Mutating an antibody Fv against a ribonuclease P protein

The target was the protein component of Streptomyces bikiniensis ribonuclease P, the enzyme that trims the 5′ leader from precursor tRNA. The site spanned strands, loops and helices, with nonpolar residues lying among numerous arginines.

Target sequence: MLPTENRLRRREDFATAVRRGRRAGRPLLVVHLRSGATDPHAPGESAPPTRAGFVVSKAVGGAVVRNQVKRRLRHLVCDRLSALPPGSLVVVRALPGAGDADHAQLARDLDAALQRLLGGGTR

Starting Fv: VH: QVQLQQSGPRLVRPSQTLSLTCAISGDSITNTDVQWSWIRQSPSRGLEWLGRTFYSGKFYNYYAVSVKSRITVNPDTSRNQFTLQLNSVTPEDTALYYCARVDLLLGEGLYFDYWGQGTLVTVSS VL: QSALTQPASVSGSPGQSITISCTGTSSDVDFLNYASWYQQHPDKAPKVLLYDVSKRPSGVSSRFSGSKSGNTASLTISGLQAEDQADYHCSSDENTVYVVFGGGTKLTVL

Folding the sequences together gives this model.
Amino acid sequence: MLPTENRLRRREDFATAVRRGRRAGRPLLVVHLRSGATDPHAPGESAPPTRAGFVVSKAVGGAVVRNQVKRRLRHLVCDRLSALPPGSLVVVRALPGAGDADHAQLARDLDAALQRLLGGGTR
Amino acid sequence: QVQLQQSGPRLVRPSQTLSLTCAISGDSITNTDVQWSWIRQSPSRGLEWLGRTFYSGKFYNYYAVSVKSRITVNPDTSRNQFTLQLNSVTPEDTALYYCARVDLLLGEGLYFDYWGQGTLVTVSS
Amino acid sequence: QSALTQPASVSGSPGQSITISCTGTSSDVDFLNYASWYQQHPDKAPKVLLYDVSKRPSGVSSRFSGSKSGNTASLTISGLQAEDQADYHCSSDENTVYVVFGGGTKLTVL
Repeated sequence: MLPTENRLRRREDFATAVRRGRRAGRPLLVVHLRSGATDPHAPGESAPPTRAGFVVSKAVGGAVVRNQVKRRLRHLVCDRLSALPPGSLVVVRALPGAGDADHAQLARDLDAALQRLLGGGTR
Repeated sequence: QVQLQQSGPRLVRPSQTLSLTCAISGDSITNTDVQWSWIRQSPSRGLEWLGRTFYSGKFYNYYAVSVKSRITVNPDTSRNQFTLQLNSVTPEDTALYYCARVDLLLGEGLYFDYWGQGTLVTVSS
Repeated sequence: QSALTQPASVSGSPGQSITISCTGTSSDVDFLNYASWYQQHPDKAPKVLLYDVSKRPSGVSSRFSGSKSGNTASLTISGLQAEDQADYHCSSDENTVYVVFGGGTKLTVL
């Protein structure tokens, strides 16, 4: 599961990722990424860890389905944390189709979104 | 070059089903980097997005709230086309109907880069 | 659902610049971060002019430019030409799912 230090919890941090980050939309999910959003606290300290947040609206399904989708997305992002720049804020939003998707479909969309945000060229 | 060719009847009676087809050339209905939409235009409401279909391992649909109970968008991979079905039509459904492609590859937001020629559908007795 | 407001009409003379506004509700300031603009001549389908506020697709003249300030997106047409006489529509999306269009603006070239 996603470690506590990698969990985005504050409403302000969600807003920062959405408003000041870049967006990649895929059929089943949207990724917002804000890289370099945190400052070092003292000389010699490493950047704070990347934090991830998840948004799963009622359009995805009932509470059981939403919790299942959120758990799957946390797992998928957890496996990809090392690919994200240090100090990043990332928000993954499930779209309504995510409620009917399997793991491979969500993973493919997540990887395509991250490839565009990290590798397709502009940071 | 991507082209969208529309077909279907132009007159539909109230309470019946409006059905239109959009044939795709120069692209594939299973292209995962785009989505396939229906949009209509009337003098009183302007442009109005109705819904779309798209492929990501299987087909999915998103529908506008205003028509969600009456609309179906059906892909047909064998003919490389997609259809609009709007049930229980009333005269307020009289409009110019367009199909259009949504780009997901170049933009961060949704935009419609290719449009069909339009089909004026009149709903009257 | 969000709404987009455009002026019903604007006019200008050949060679001048004009600006068409597209305003969302104050609660939706992020909504216009992804605004797109379409030109529609009579009896023709709309044609995309701009996406992501200010980006032009290949083949669209640099006379068309876009900007956003707060909750208002703007389309500017410089060096106005007779062929620019058309309807102009703004649009944006809600979380890449729902698409909203403005009411449209009729541009008259005098």

Numbering runs sequentially along each chain and follows no antibody scheme. Binder residues are marked VH or VL, and unmarked residues belong to the target. All structures and binding effects described here were predicted by a model, and none was measured.

In the starting complex, VH F54, VH S56 and VH L104 gathered around P27, while VL T96 and VL V97 lay against V30 and L95, respectively. Acidic binder residues paired with R19, R22, R23 and R26. Each variant was made from, and compared with, the best design up to that point, called the baseline.

1. The binder was altered by VL N95Y, replacing a CDR-L3 asparagine that rested against R93 and hydrogen-bonded to it. Its predicted grip stayed much as it was, and the mutation was not kept. Tyrosine still lay against R93 but made no hydrogen bond, which suggested that this bond contributed little.

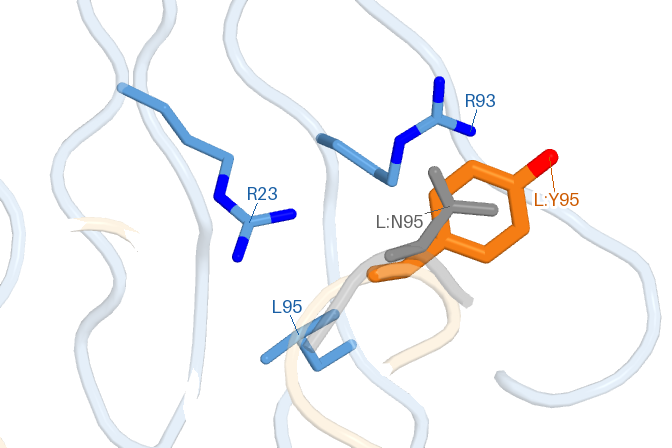
VL N95Y is shown with R23, R93 and L95, with the old side chain gray, the new one orange and target residues blue. Dashes in these pictures mark polar contacts in a single prediction; some don't hold up in repeat predictions, and the text doesn't count them.

2. VH L104I changed a CDR-H3 leucine that touched P27 and hydrogen-bonded through its backbone to R116. For this variant, the predicted affinity declined, and leucine stayed. The complex could not be modelled reliably, so no contacts were available to explain the loss. Branching closer to the backbone may have suited the loop poorly.

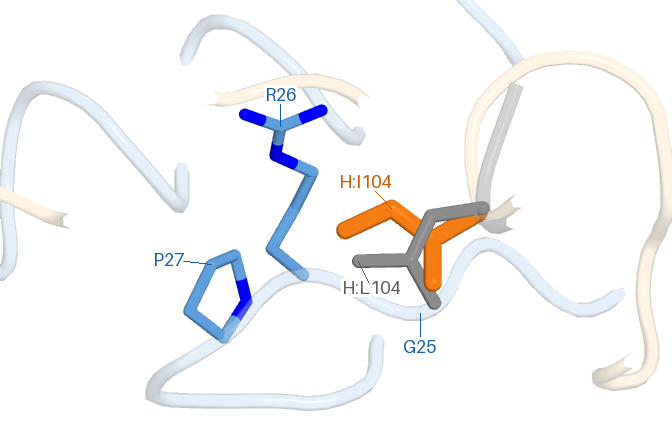
VH L104I is shown with G25, R26 and P27.

3. VH S56R lengthened a CDR-H2 side chain that lay against P27. It was expected to leave binding about as it was, and was not adopted. Arginine kept that contact, hydrogen-bonded to Q105 and formed a salt bridge with D109. It also approached the positive R108, and bonds to R26 were lost elsewhere, which may have cancelled the gains.

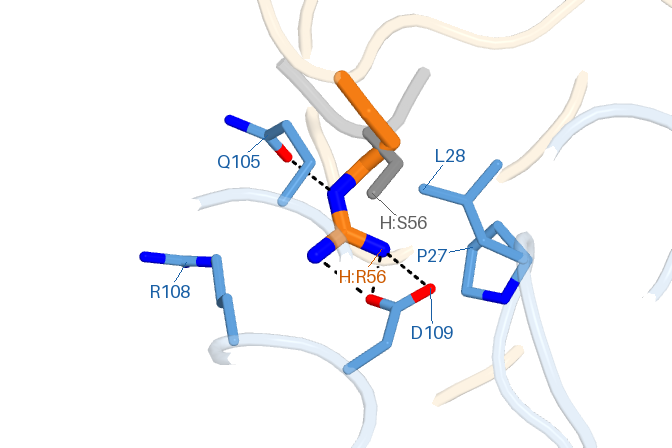
VH S56R is shown with P27, Q105, R108 and D109.

4. VH G57Q put a side chain on a CDR-H2 glycine that only grazed Q105 and R108. Adding it made modelled binding no different, and the baseline stood. Glutamine contacted both residues and hydrogen-bonded to R108. Such polar contacts may have done little more than replace those with water.

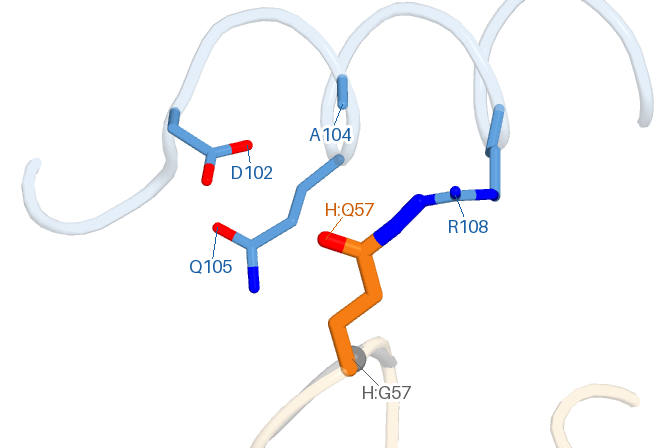
VH G57Q is shown with D102, A104, Q105 and R108.

5. The binder was altered by VL T96F, at a CDR-L3 threonine touching R23 and V30. Its predicted grip was greatly tightened, and this variant became the baseline. Phenylalanine kept both contacts and reached G25 and L95. The ring probably covered this largely nonpolar patch more fully, outweighing the loss of the VL N95 hydrogen bond to R93 and the VL V97 contact with L95.

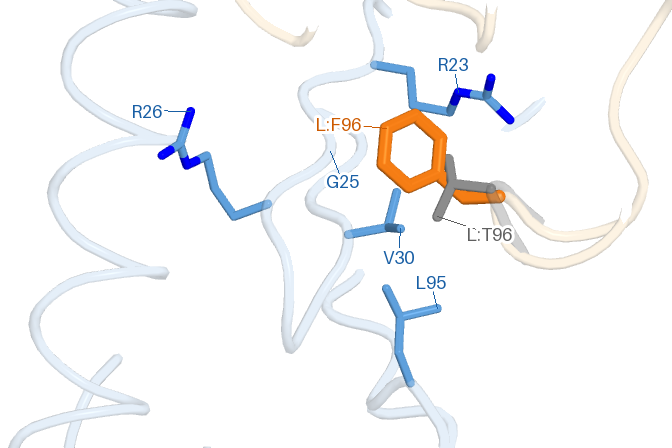
VL T96F is shown with R23, G25, V30 and L95.

6. VH T32G/VL F96Y changed a CDR-H1 threonine whose backbone bonded to R26, together with the ring lying on R23, G25, V30 and L95. The computed affinity declined, and both mutations were discarded. Glycine preserved the backbone bond, and tyrosine kept the ring's contacts while bonding to the backbone of G25. However, VH residues 105 to 107 lost their backbone bonds to R116, and that loop instead contacted T122 and R123. Burying a hydroxyl or making CDR-H1 more flexible could have been costly, but the effects were not separated.

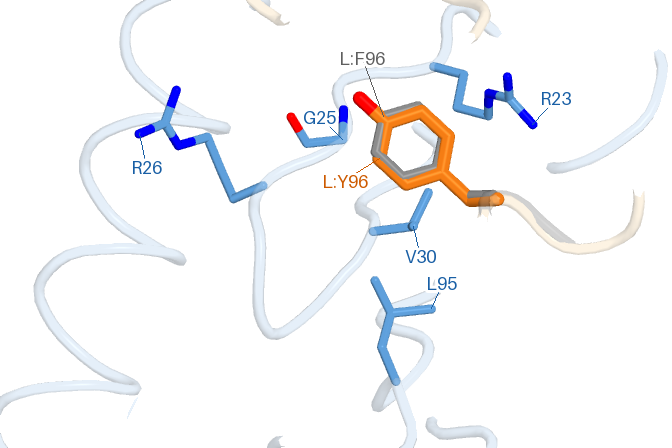
VL F96Y is shown with R23, G25, V30 and L95.

7. VL N95E replaced an asparagine that now bonded to R93 only through its backbone. It was expected to improve binding slightly, and was carried forward. Glutamate retained that bond, lay against R93 and formed a salt bridge with it. The pairing of opposite charges plausibly supplied the small gain.

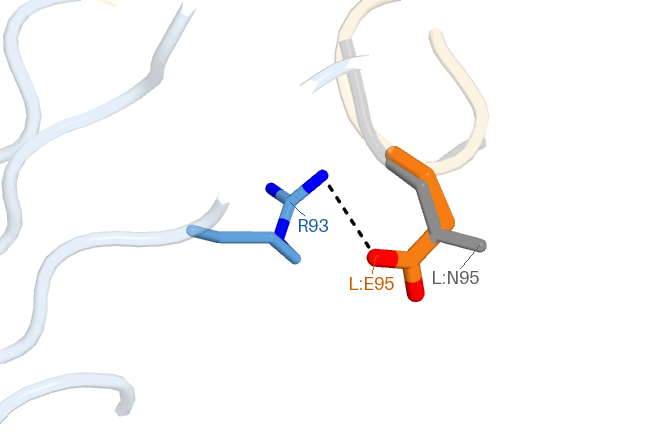
VL N95E is shown with R93.

8. VH S56R/VL D30G replaced a serine contacting P27 and Q105 and a CDR-L1 aspartate salt-bridged to R19. Adding the pair made no appreciable difference to predicted binding, and neither was kept. Arginine again paired with D109 while sitting near R108, and glycine gave up R19 and merely brushed V18. Salt bridges also shifted elsewhere, so gains and losses may have balanced.

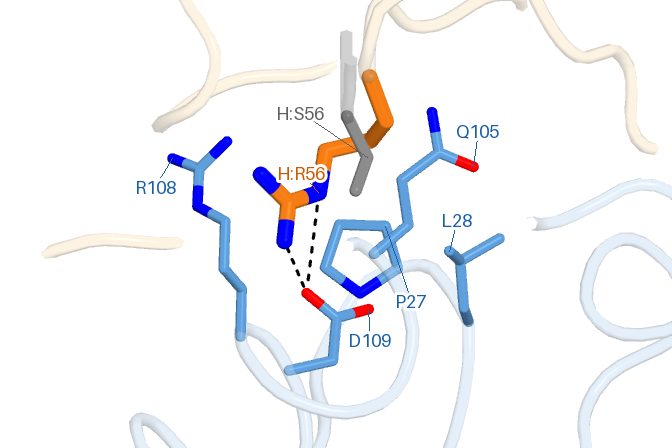
VH S56R is shown with P27, Q105, R108 and D109.

9. The binder was altered by VL V29D, at a CDR-L1 valine with no lasting target contact. Its modelled grip was essentially unchanged, and valine remained. Aspartate formed a salt bridge with R19. Since VL D30 already paired with that arginine, another acid may have had little to add.

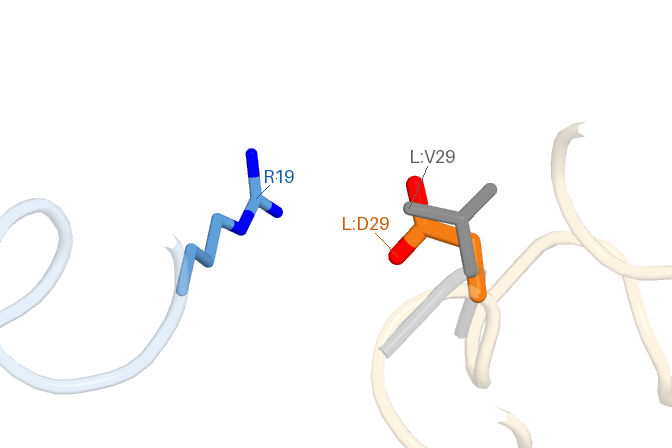
VL V29D is shown with R19.

10. VL L32G removed another CDR-L1 side chain that made no consistent contact with the target. For this variant, the predicted affinity held steady, and the baseline was retained. Glycine did not engage the target either. Although some contacts shifted elsewhere, the leucine appeared dispensable to the interface.

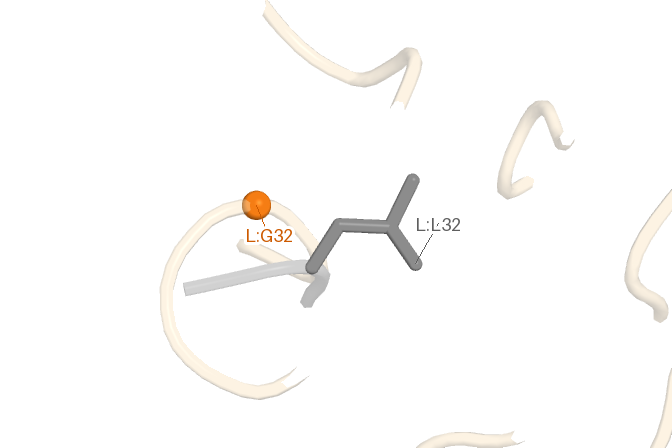
VL L32G is shown with no target residue near enough to draw.

11. VH L105E/VL V29P changed a CDR-H3 leucine whose backbone bonded to R116 and the valine that lacked a stable contact. The pair was expected to improve binding, and both entered the baseline. Glutamate kept the backbone bond, and proline settled against V18. Nearby, VL D30 also reached V18, while VH E108 gave up some contact with R23 and formed a salt bridge with R116. Proline may have steadied its loop, and glutamate may have suited the positive surroundings, but neither could be credited alone.

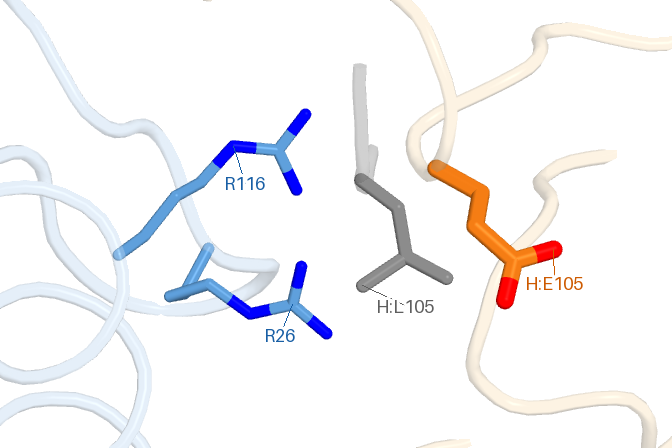
VH L105E is shown with R26 and R116.

12. VL E95N restored the original asparagine in place of a glutamate that by now touched R93 without a salt bridge. The reversion made computed binding no different, so glutamate stayed. Asparagine only skimmed R93 and L95. The earlier slight advantage of glutamate may have depended on the bridge that this baseline lacked.

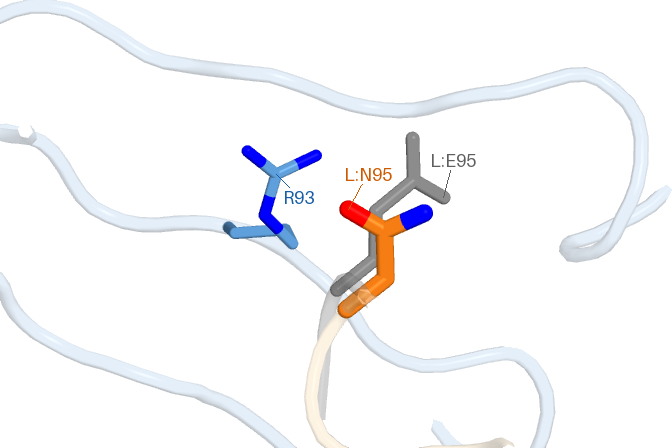
VL E95N is shown with R93.

13. The binder was altered by VH N31S/S56R. The CDR-H1 asparagine had no persistent target contact, whereas VH S56 touched P27 and hydrogen-bonded to Q105. The predicted grip remained about the same, and the pair was dropped. VH S31 stayed clear of the target, and arginine kept P27 while exchanging the Q105 bond for a salt bridge with D109. As before, that bridge seemed to bring no net benefit.

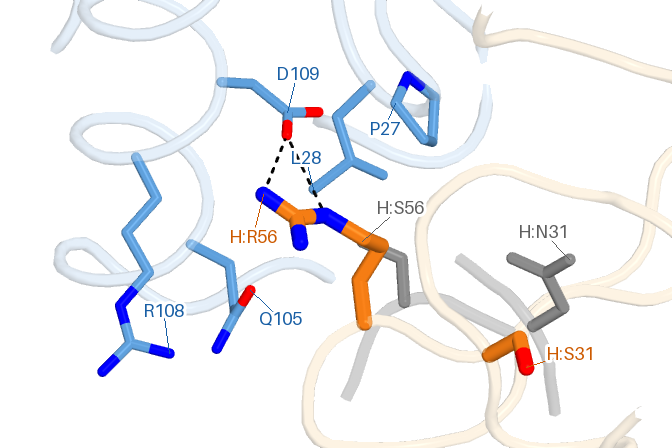
VH N31S/S56R is shown with P27, Q105, R108 and D109.

14. VH K58Y replaced a CDR-H2 lysine that lay against D100, bonded to its backbone and paired with its charge. The modelled affinity held steady, and lysine was retained. Tyrosine preserved the packing and the hydrogen bond without the salt bridge, implying that a positive charge was not essential here.

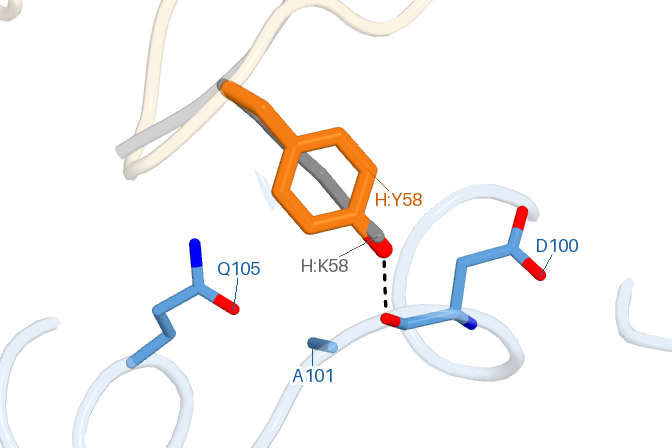
VH K58Y is shown with D100, A101 and Q105.

15. VL P29D replaced the proline resting on V18. It was expected to weaken binding, and was rejected. Aspartate lost V18 and scarcely reached R19, while VH Y62 and VH E108 also lost contacts. Aspartate had earlier matched valine, so the decline more likely reflected the loss of proline's packing or rigidity than a penalty for the charge.

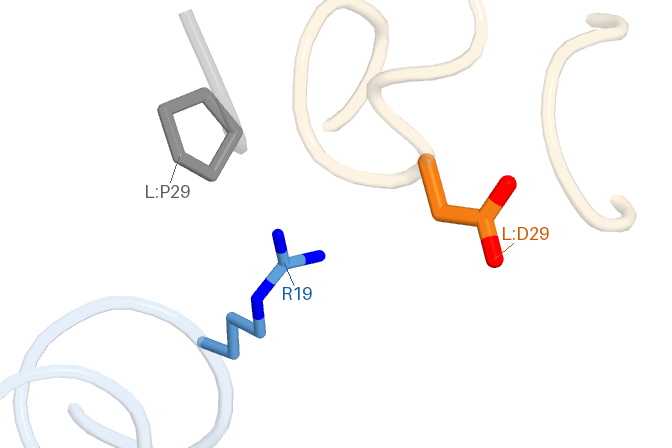
VL P29D is shown with R19, with the old binder laid onto the new pose.

16. VH E108W replaced a CDR-H3 glutamate that lay against R116, formed a salt bridge with it and bonded through its own backbone to R23. Adding it made predicted binding tighter, giving a new baseline. Tryptophan kept the backbone bond and spread across R23, A24 and R116, while the backbone of VH L106 gained a bond to R116. Broad aromatic rings pack well against arginine side chains, which probably more than repaid the lost salt bridge.

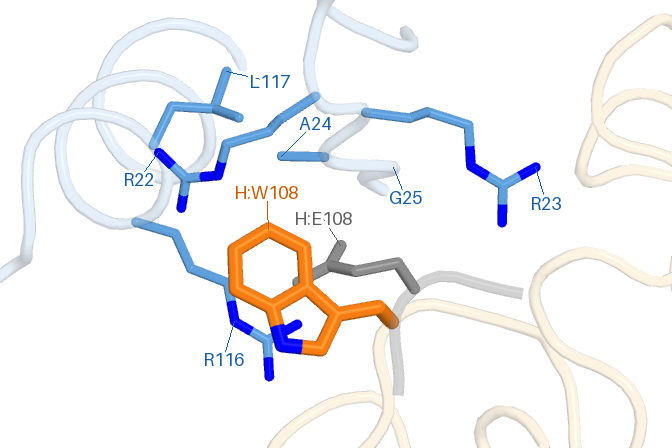
VH E108W is shown with R23, A24, R116 and L117.

17. VH L106W enlarged a CDR-H3 leucine that engaged R116 through its backbone. For this variant, the predicted affinity declined, and leucine was kept. Tryptophan maintained that bond and reached R123. Other CDR-H3 contacts appeared, but VH F54 lost its packing against L28, and VH Y60 its packing against D100. Contacts near the target's C terminus may have come at the expense of more useful ones in CDR-H2.

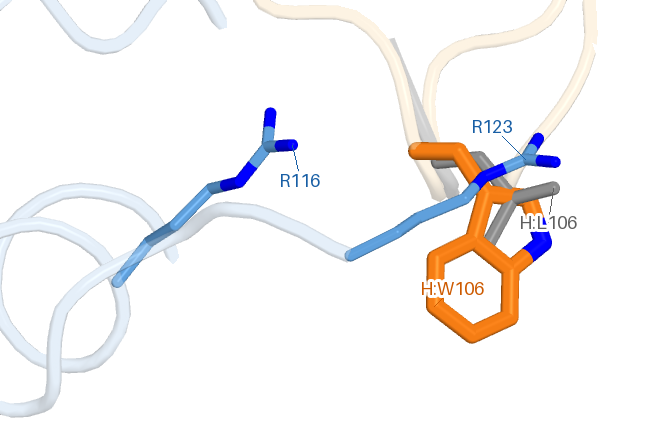
VH L106W is shown with R116 and R123.

The best design was variant 16, which carried VH L105E/E108W and VL V29P/N95E/T96F. It was predicted to bind far better than the starting Fv, and its interface was modelled with confidence.

Final Fv: VH: QVQLQQSGPRLVRPSQTLSLTCAISGDSITNTDVQWSWIRQSPSRGLEWLGRTFYSGKFYNYYAVSVKSRITVNPDTSRNQFTLQLNSVTPEDTALYYCARVDLELGWGLYFDYWGQGTLVTVSS VL: QSALTQPASVSGSPGQSITISCTGTSSDPDFLNYASWYQQHPDKAPKVLLYDVSKRPSGVSSRFSGSKSGNTASLTISGLQAEDQADYHCSSDEEFVYVVFGGGTKLTVL

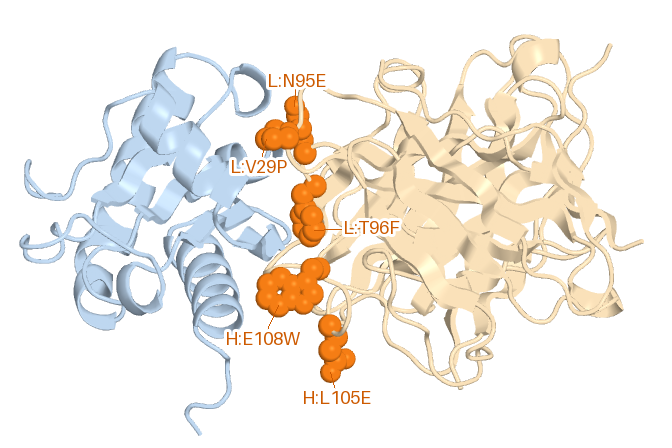
The whole final complex is shown with the target pale blue, the binder pale orange and side chains that differ from the start as orange spheres.

Against this target, the predictions favored well-placed aromatic rings: above all phenylalanine at VL 96, over G25, V30 and L95, and then tryptophan at VH 108, against R23, A24 and R116. They also favored proline at VL 29 beside V18, which arrived with glutamate at VH 105. Glutamate at VL 95 offered at most a slight advantage. The rest of the interface relied largely on VH F54, VH Y60, VH Y62 and VH L104 around P27, L28 and G97, on VL D93 paired with R23, and on the backbone of VH 105 to 107 holding R116.

The predictions disfavored isoleucine at VH 104, tryptophan at VH 106, aspartate in place of proline at VL 29, and the combination VH T32G/VL F96Y. Extra salt bridges and hydrogen bonds, such as those from VH 56 and VH 57, usually changed little. Despite the site's many arginines, the clearest predicted gains came from larger nonpolar side chains laid against its strands.